Client: The target is a DUF5611 domain-containing protein from Euryarchaeota.

Target sequence: MQEYPVKRTHIKVLPENITAKITEHFGAAPVEKDGWFTISYGALESMQVKLGDAKKSIIIATVSKQGIEDEQVILDTNKRFRRYLDDVTGYSTKERVKKAKSVE

Starting nanobody: EVQLVESGGRLVRTGGSLRLSCAASGFGIDDYAMGWFRQAPGKEREVVAAIVVLLAIPTHASFVKGRFTISRDNAKNTVYLQMNSLKPEDTAVYYCAANETGRLKREEDFDYWGQGTQVTVSS

Backbone model:
Amino acid sequence: MQEYPVKRTHIKVLPENITAKITEHFGAAPVEKDGWFTISYGALESMQVKLGDAKKSIIIATVSKQGIEDEQVILDTNKRFRRYLDDVTGYSTKERVKKAKSVE
Amino acid sequence: EVQLVESGGRLVRTGGSLRLSCAASGFGIDDYAMGWFRQAPGKEREVVAAIVVLLAIPTHASFVKGRFTISRDNAKNTVYLQMNSLKPEDTAVYYCAANETGRLKREEDFDYWGQGTQVTVSS
């Protein structure tokens, strides 16, 4: 599981965007159970997302499919996942890299 | 500054095992593809294994499949190459590399490179 901090400007809209952006970037309707929103897409057998306890982050748990031979499936899935993260958190990939270092 | 530092390369006997480490700084590995390449004397540098860190999807070259395993430790911002059943033909300088696109196969797709660590497998 990985926790991703959400930029202050995106916290107010986070409860809506956590799922709305799943539909936007993956084209899939998430299934909700116990606060987790779950989809399957591409190289991901499952992606489960929930709000962090302080509602200032998201928590993501993933299970990847095995035996994927088509690199384009992997690249497409990775690109959509990164776009989802950028859009929901309000941080770019570079900004998330800096945040990960500060947590250490 | 983005930096990749390999370690763990040494002399080992045929059939032996070795674990290489690549510590990343200046970026978090979660958003990258990380790879291990090797270059034997007089040969082109070739991919050994790579991983899409965010998705935890590894790939391995066919010539090392079953013997070498790429893995990651996000808490240490580090990737590893576990090398088992080593052969003299595995003797090379091993390089860690990274790219933001998630590509796994071609040297030209990797933007950041370490200095390399020497692995020598004796008969």
């Amino acid at each position: 599981m990985q926790e991703y901090p959400v930029k202050r400007t995106h916290i107010k809209v986070l409860p809506e965007n956590i799922t709305a952006k799943i539909t936007e970037h993956f084209g899939a309707a998430p299934v909700e159970k116990d606060g987790w929103f779950t989809i399957s897409y591409g190289a991901l057998e499952s992606m489960q997302v929930k709000l962090g306890d302080a509602k200032k982050s998201i928590i993501i748990a993933t299970v990847s499919k095995q035996g994927i031979e088509d690199e384009q499936v992997i690249l497409d899935t990775n690109k959509r996942f990164r776009r989802y993260l950028d859009d929901v958190t309000g941080y770019s990939t570079k900004e998330r890299v800096k945040k990960a270092k500060s947590v250490e | 500054e983005v930096q990749l530092v390999e370690s763990g390369g040494r002399l080992v006997r045929t059939g032996g095992s070795l674990r290489l480490s690549c510590a990343a700084s200046g970026f978090g590995i979660d958003d990258y593809a990380m790879g291990w390449f090797r270059q034997a004397p007089g040969k082109e540098r070739e991919v050994v294994a790579a991983i899409v860190v965010l998705l935890a999807i590894p790939t391995h070259a066919s010539f090392v499949k079953g013997r070498f395993t790429i893995s990651r430790d996000n808490a240490k911002n580090t990737v590893y190459l576990q090398m088992n059943s080593l052969k003299p033909e595995d003797t090379a300088v091993y390089y860690c590399a990274a790219n933001e696109t998630g590509r796994l196969k071609r040297e030209e797709d990797f933007d950041y490179w370490g200095q390399g660590t020497q692995v020598t497998v004796s008969s």

Consultant: All structures and outcomes here are computed predictions, untested by experiment.

Client: The first step mutates the binder with Leu54Gln. What happens?

Consultant: Leu54, in CDR2, rests against target Phe81, Arg82 and Leu85. The mutant ranks higher and becomes the running best. Gln54 keeps the Phe81 contact and hydrogen-bonds to target Tyr4, so a polar tip probably suits this edge of a hydrophobic patch.

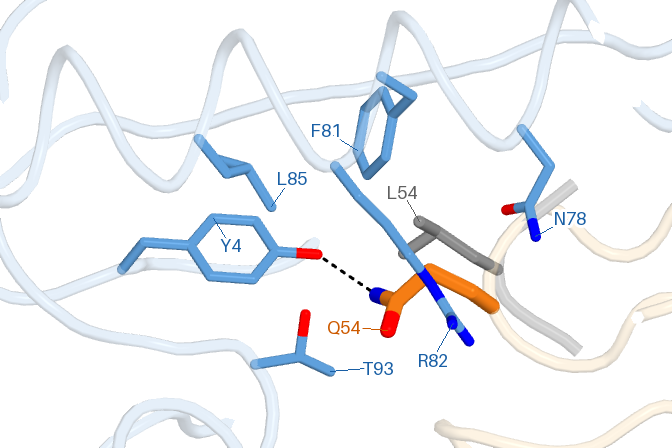
Leu54Gln near target Tyr4, Phe81, Arg82 and Leu85, with the old side chain gray, the new one orange and target residues blue. Each close-up shows one of several predicted models, with close polar atoms joined by dashes; the description keeps to bonds found in a majority of the models.

Client: What about Asp31Asn together with Lys105Tyr?

Consultant: In CDR1, Asp31 touches target Thr93 and has a backbone hydrogen bond with Arg82. In CDR3, Lys105 bonds to the backbone of target Glu69. This design is expected to be a much stronger binder, and both mutations carry forward.

Those contacts survive, while Asn31 adds target Val97 and Tyr105 lies against target Glu71. Binder Asp30 and Glu100 gain hydrogen bonds to target Gln2 and Arg82 respectively, though binder Asp109 comes near the similarly charged Glu71. The added packing may help, but neither mutation can be credited alone.

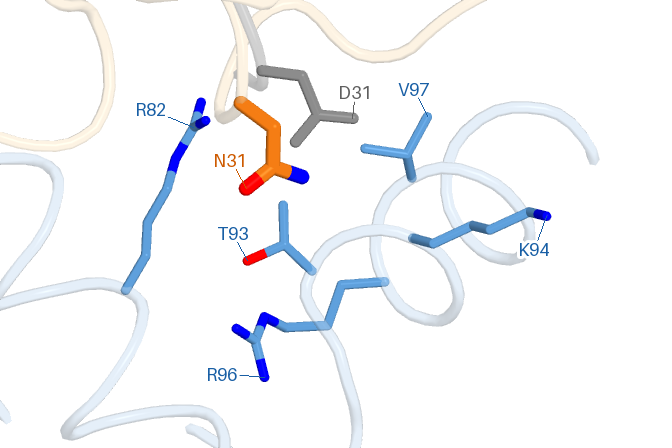
Asp31Asn beside target Arg82, Thr93 and Val97.

Client: And Thr101Glu with Tyr105Leu?

Consultant: Thr101 only grazes target Leu75, while Tyr105 engages target Glu69 and Glu71. The pair ranks far lower than the running best and is dropped. Glu101 just brushes target Arg82. Leu105 still meets Glu71, but its side chain cannot hydrogen-bond, and the Glu69 link goes. Binder Arg103 also leaves Leu75. These losses plausibly matter, though either mutation could be responsible.

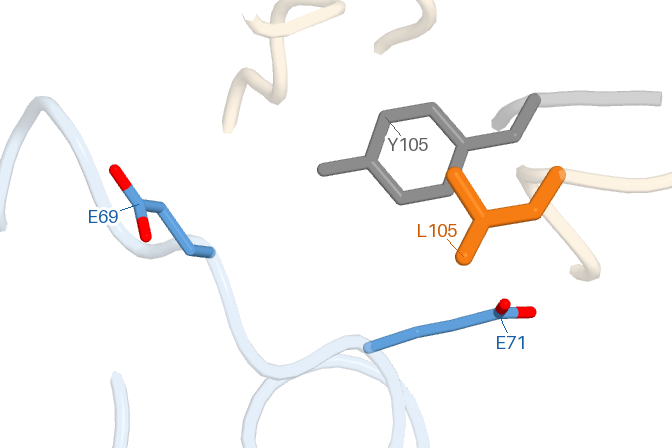
Tyr105Leu with target Glu69 and Glu71.

Client: How does Leu104Arg fare?

Consultant: Leu104 sits against target Ile74 and makes a backbone hydrogen bond with Glu71. A much weaker binder is expected, so leucine stays. Arg104 finds no lasting partner, and the binder's backbone bonds to target Arg82 disappear too. Putting a charge on a hydrophobic contact may unsettle the wider interface.

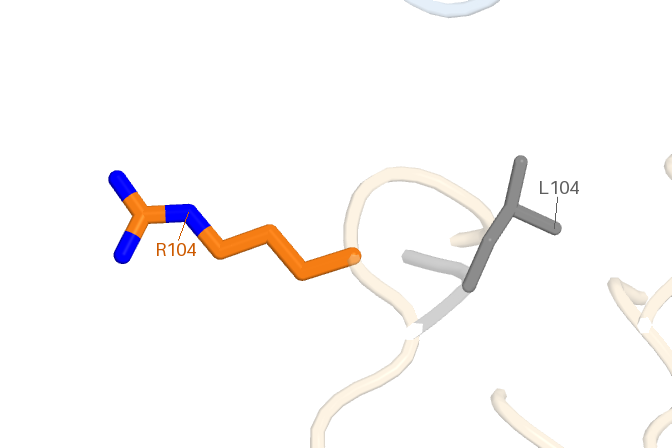
Leu104Arg, with the old binder overlaid on the new pose and no target residue near enough to draw.

Client: What does Val52Asp do?

Consultant: Val52, in CDR2, leans on target Asn78. Aspartate ranks far lower and is discarded. No reliable bound arrangement emerges, so there are no new contacts to interpret. One possible reason is the cost of shielding a carboxylate from water.

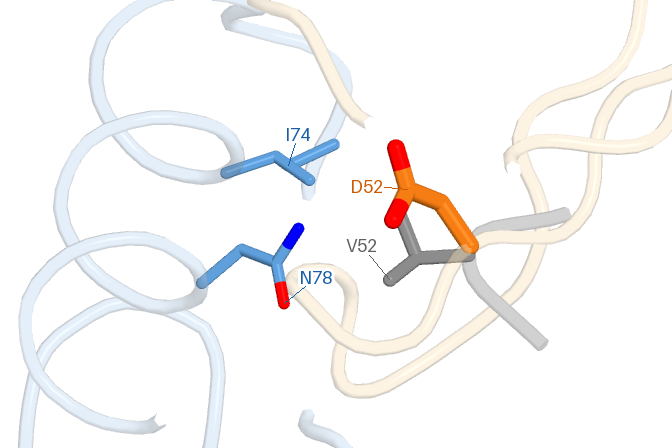
Val52Asp overlaid on the earlier design's pose, near target Ile74 and Asn78.

Client: And Tyr105Arg?

Consultant: Tyr105 bonds to the target's Glu69 backbone and packs against Glu71. The mutant ranks lower, leaving the running best unchanged. Arg105 preserves the hydrogen bond but loses the packing. Although arginine's charge complements Glu71, the ring's broad surface seems more useful here.

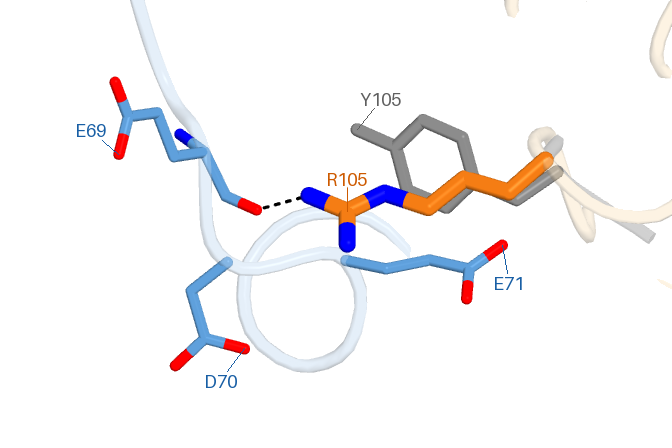
Tyr105Arg beside target Glu69, Asp70 and Glu71.

Client: What comes of Asn31Val?

Consultant: Asn31 contacts target Thr93 and Val97 and has a backbone bond with Arg82. With valine, the design is expected to be a far weaker binder and is set aside. Val31 merely skims Arg82, and binder Asp30, Glu100 and Arg103 lose contacts as well. Valine branches close to the backbone, which might disturb the loop shape supporting them.

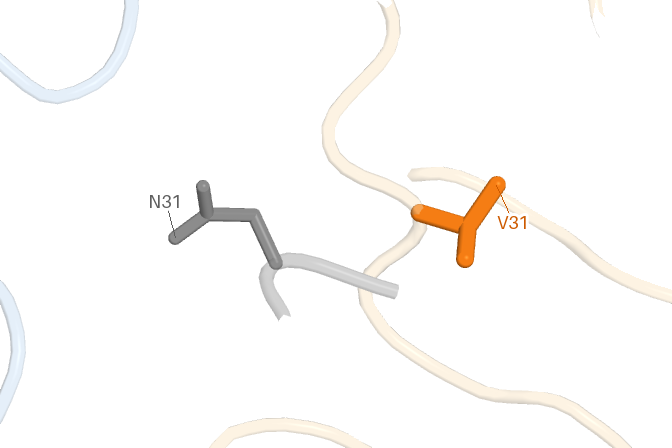
Asn31Val, with the old binder superimposed on the new pose and no target residue within drawing range.

Client: How about Val52Trp?

Consultant: Val52's partner is still target Asn78. This step ranks far lower, so valine remains. The mutant cannot be placed on the target with confidence. Tryptophan is hydrophobic, but its double ring is probably too bulky for the space.

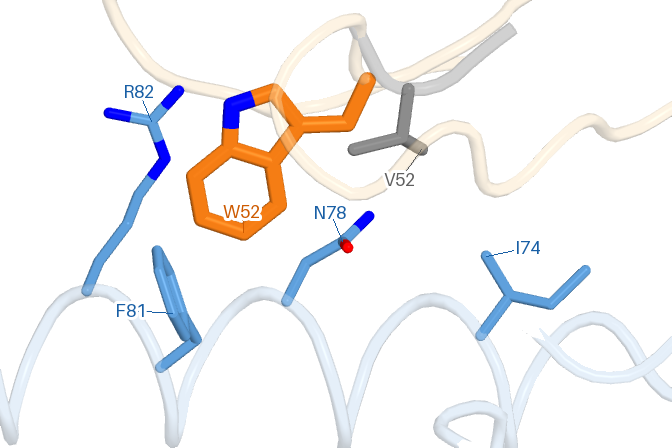
Val52Trp with target Ile74, Asn78, Phe81 and Arg82.

Client: What happens with Tyr32Thr?

Consultant: Tyr32, in CDR1, lightly brushes target Arg82, Val97 and Lys101. Threonine ranks lower and is not kept. It has no consistent target contact, although binder Leu55 gains a backbone bond with target Ser64. Tyrosine's light touches may add up, or its ring may support the loop.

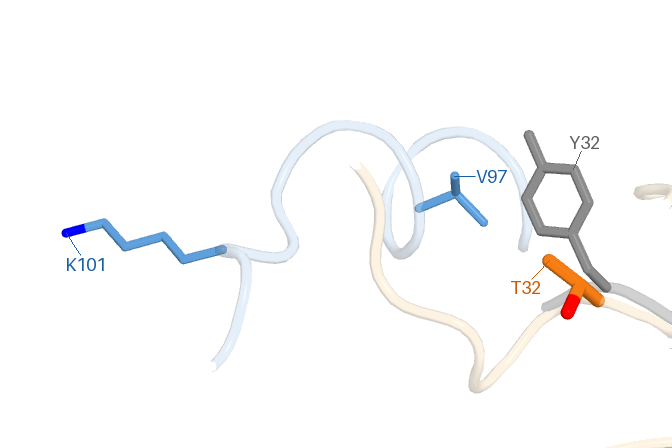
Tyr32Thr near target Val97 and Lys101.

Client: And Leu55Phe?

Consultant: Leu55, in CDR2, nestles among target Leu44, Thr77, Asn78 and Phe81. The mutant is expected to be a weaker binder, so leucine is retained. Phe55 meets the same residues and gains a backbone bond with target Ser64, but its neighbours rearrange. Binder Ala56 loses its own Ser64 bond, Ile57 leaves target Ala43, and Val52 trades target Asn78 for Ile74. The ring apparently fits only by shifting the loop.

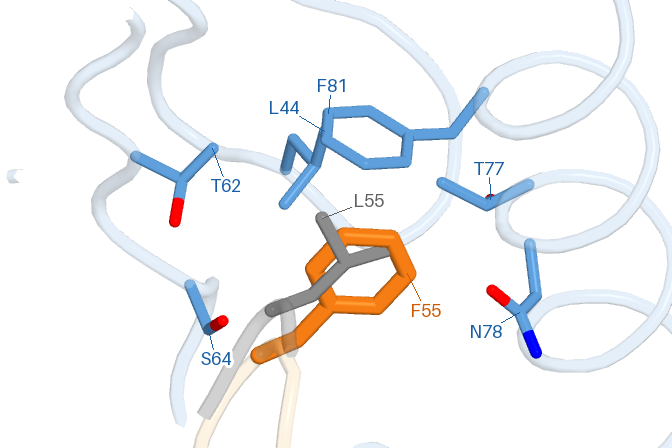
Leu55Phe among target Leu44, Ser64, Thr77, Asn78 and Phe81.

Client: What does Ile57Ala change?

Consultant: Ile57, also in CDR2, spans target Ala43, Leu44 and Ile74. Alanine ranks far lower and is rejected. It reaches only Ile74, and the backbone bond with target Ser64 passes from binder Ala56 to Leu55. A methyl group is likely too small to cover this hydrophobic surface.

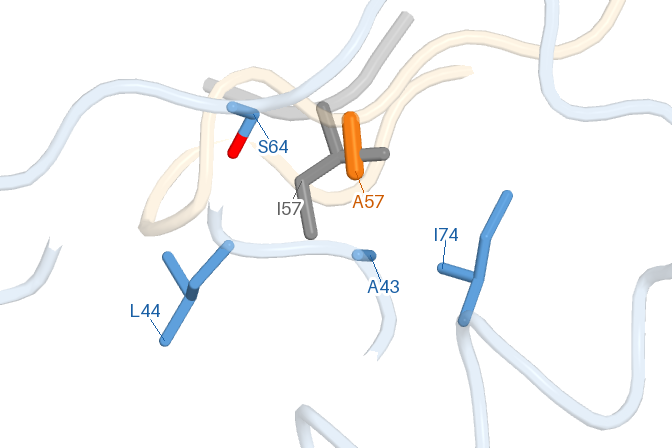
Ile57Ala with target Ala43, Leu44, Ser64 and Ile74.

Client: How does Gly102Asn compare?

Consultant: Gly102, in CDR3, makes glancing contact with target Leu75 and Asn78. The ranking is about the same, and the running best keeps glycine. Asn102 grazes those residues and target Arg82, while binder Glu100 loses its Arg82 bond and Val52 gains target Ile74. The gains and losses may cancel.

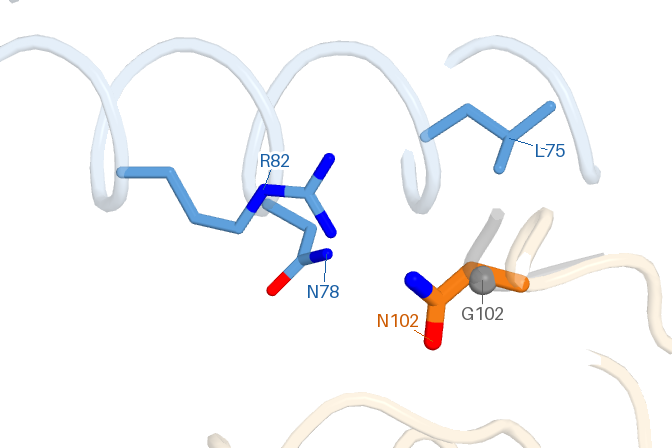
Gly102Asn near target Leu75, Asn78 and Arg82.

Client: What about Val52Ile?

Consultant: In the running best, Val52 rests on target Asn78. The mutant is expected to be a stronger binder and takes over as the running best. Ile52 holds Asn78 while also reaching target Ile74. Given the aspartate and tryptophan results, the site seems to favor a modest nonpolar extension without charge or great bulk.

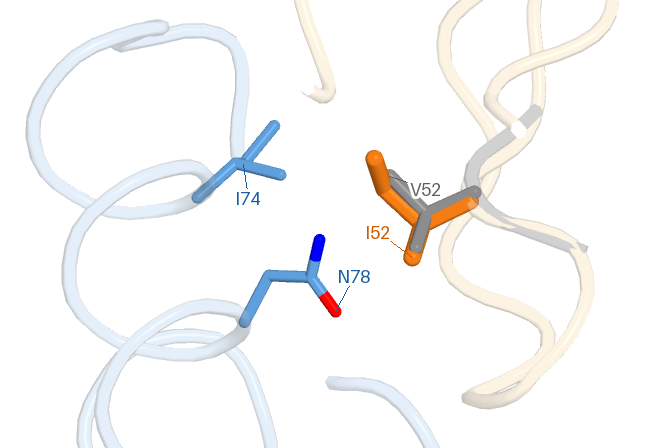
Val52Ile beside target Ile74 and Asn78.

Client: And Gly28Thr?

Consultant: Gly28, in CDR1, has no regular partner on the target. This step ranks about level and is not carried forward. Thr28 scarcely reaches target Ala100, probably too marginal a contact to matter.

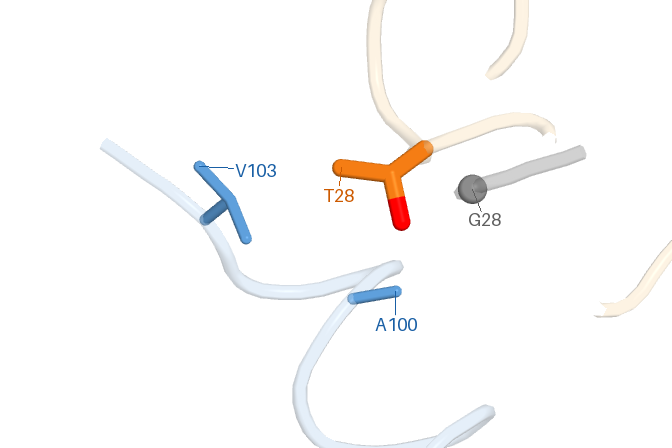
Gly28Thr near target Ala100 and Val103.

Client: What follows from Leu55Tyr?

Consultant: Leu55 sits among target Leu44, Thr77, Asn78 and Phe81, now with a backbone bond to Thr62. Tyrosine ranks far lower, so leucine stays. The mutant's placement is too uncertain to assign contacts. As with phenylalanine, the ring may crowd the pocket, and burying a hydroxyl could add a further cost.

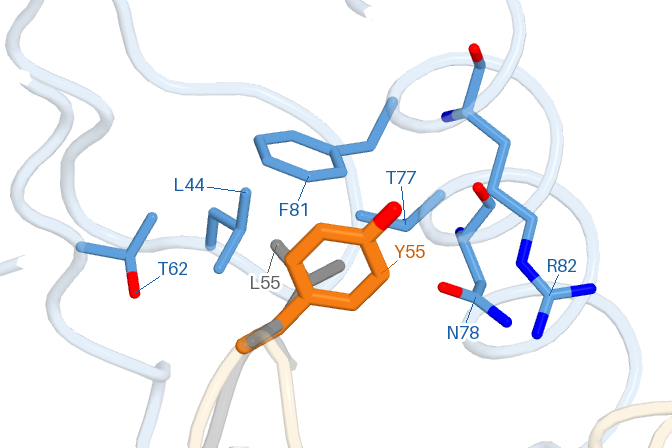
Leu55Tyr overlaid on the earlier design's pose, among target Leu44, Thr62, Thr77, Asn78 and Phe81.

Client: How does Asp30Phe do?

Consultant: Asp30, in CDR1, now only brushes target Gln2. Predicted binding is essentially unchanged, and the mutation is not adopted. Phe30 lies against target Gln2 and Tyr4, but binder Leu55 loses target Leu44, which may offset the gain.

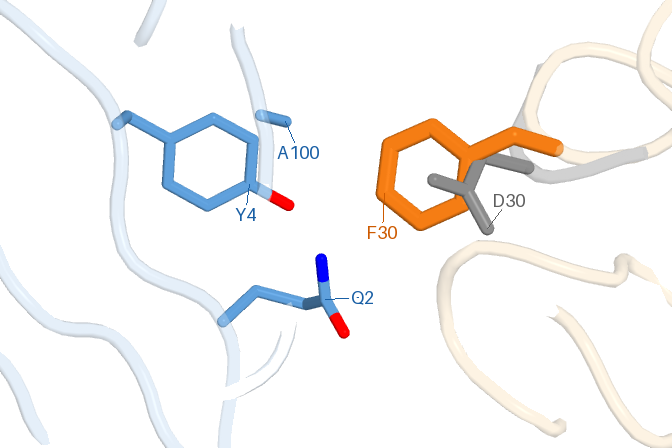
Asp30Phe with target Gln2, Tyr4 and Ala100.

Client: Which design is best overall?

Consultant: The one carrying Asp31Asn, Val52Ile, Leu54Gln and Lys105Tyr. It ranks far higher than the start, and its interface is predicted with confidence.

Final sequence: EVQLVESGGRLVRTGGSLRLSCAASGFGIDNYAMGWFRQAPGKEREVVAAIIVQLAIPTHASFVKGRFTISRDNAKNTVYLQMNSLKPEDTAVYYCAANETGRLYREEDFDYWGQGTQVTVSS

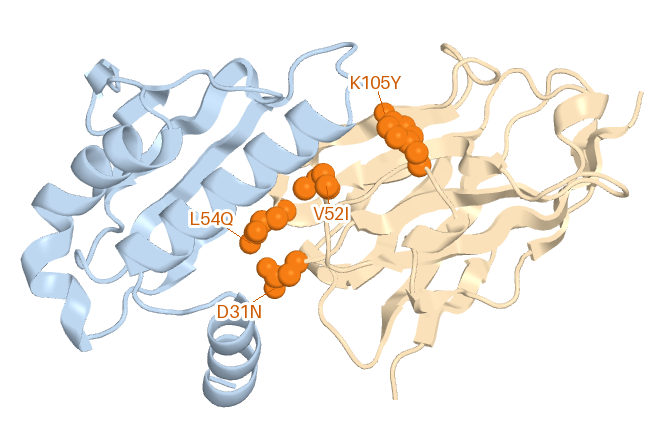
The whole final complex, with the target pale blue, the binder pale orange and side chains that differ from the start as orange spheres.

Client: So what does this target want from a binder?

Consultant: The predictions favor medium-sized aliphatic side chains in CDR2. Binder Ile52, Leu55 and Ile57 together cover the target surface around Leu44, Ile74, Asn78 and Phe81, and binder Ala56 adds a backbone bond with target Ser64. Glutamine is preferred to leucine at binder position 54. It still meets Phe81 in the final design, but its bond to target Tyr4 is no longer evident, so that explanation stays tentative.

In CDR3, they favor a hydrophobic Leu104 against target Ile74, and Tyr105, which both hydrogen-bonds to target Glu69 and packs against Glu71. Binder Arg103 rests on target Leu75 and forms a salt bridge with Glu71, although binder Asp109 leaves a like charge near that glutamate. In CDR1, they favor the ring of Tyr32 and asparagine over valine at position 31. Binder Asn31 and Glu100 both hold target Arg82 through backbone hydrogen bonds.

On the binder, the predictions argue against negative charge or great bulk at 52, aromatic rings at 55, shortening 57 or 32, and arginine at 104 or 105. The mutations tried at 28, 30 and 102 make little difference, so an added contact seems worthwhile only when it is substantial and leaves the existing ones intact.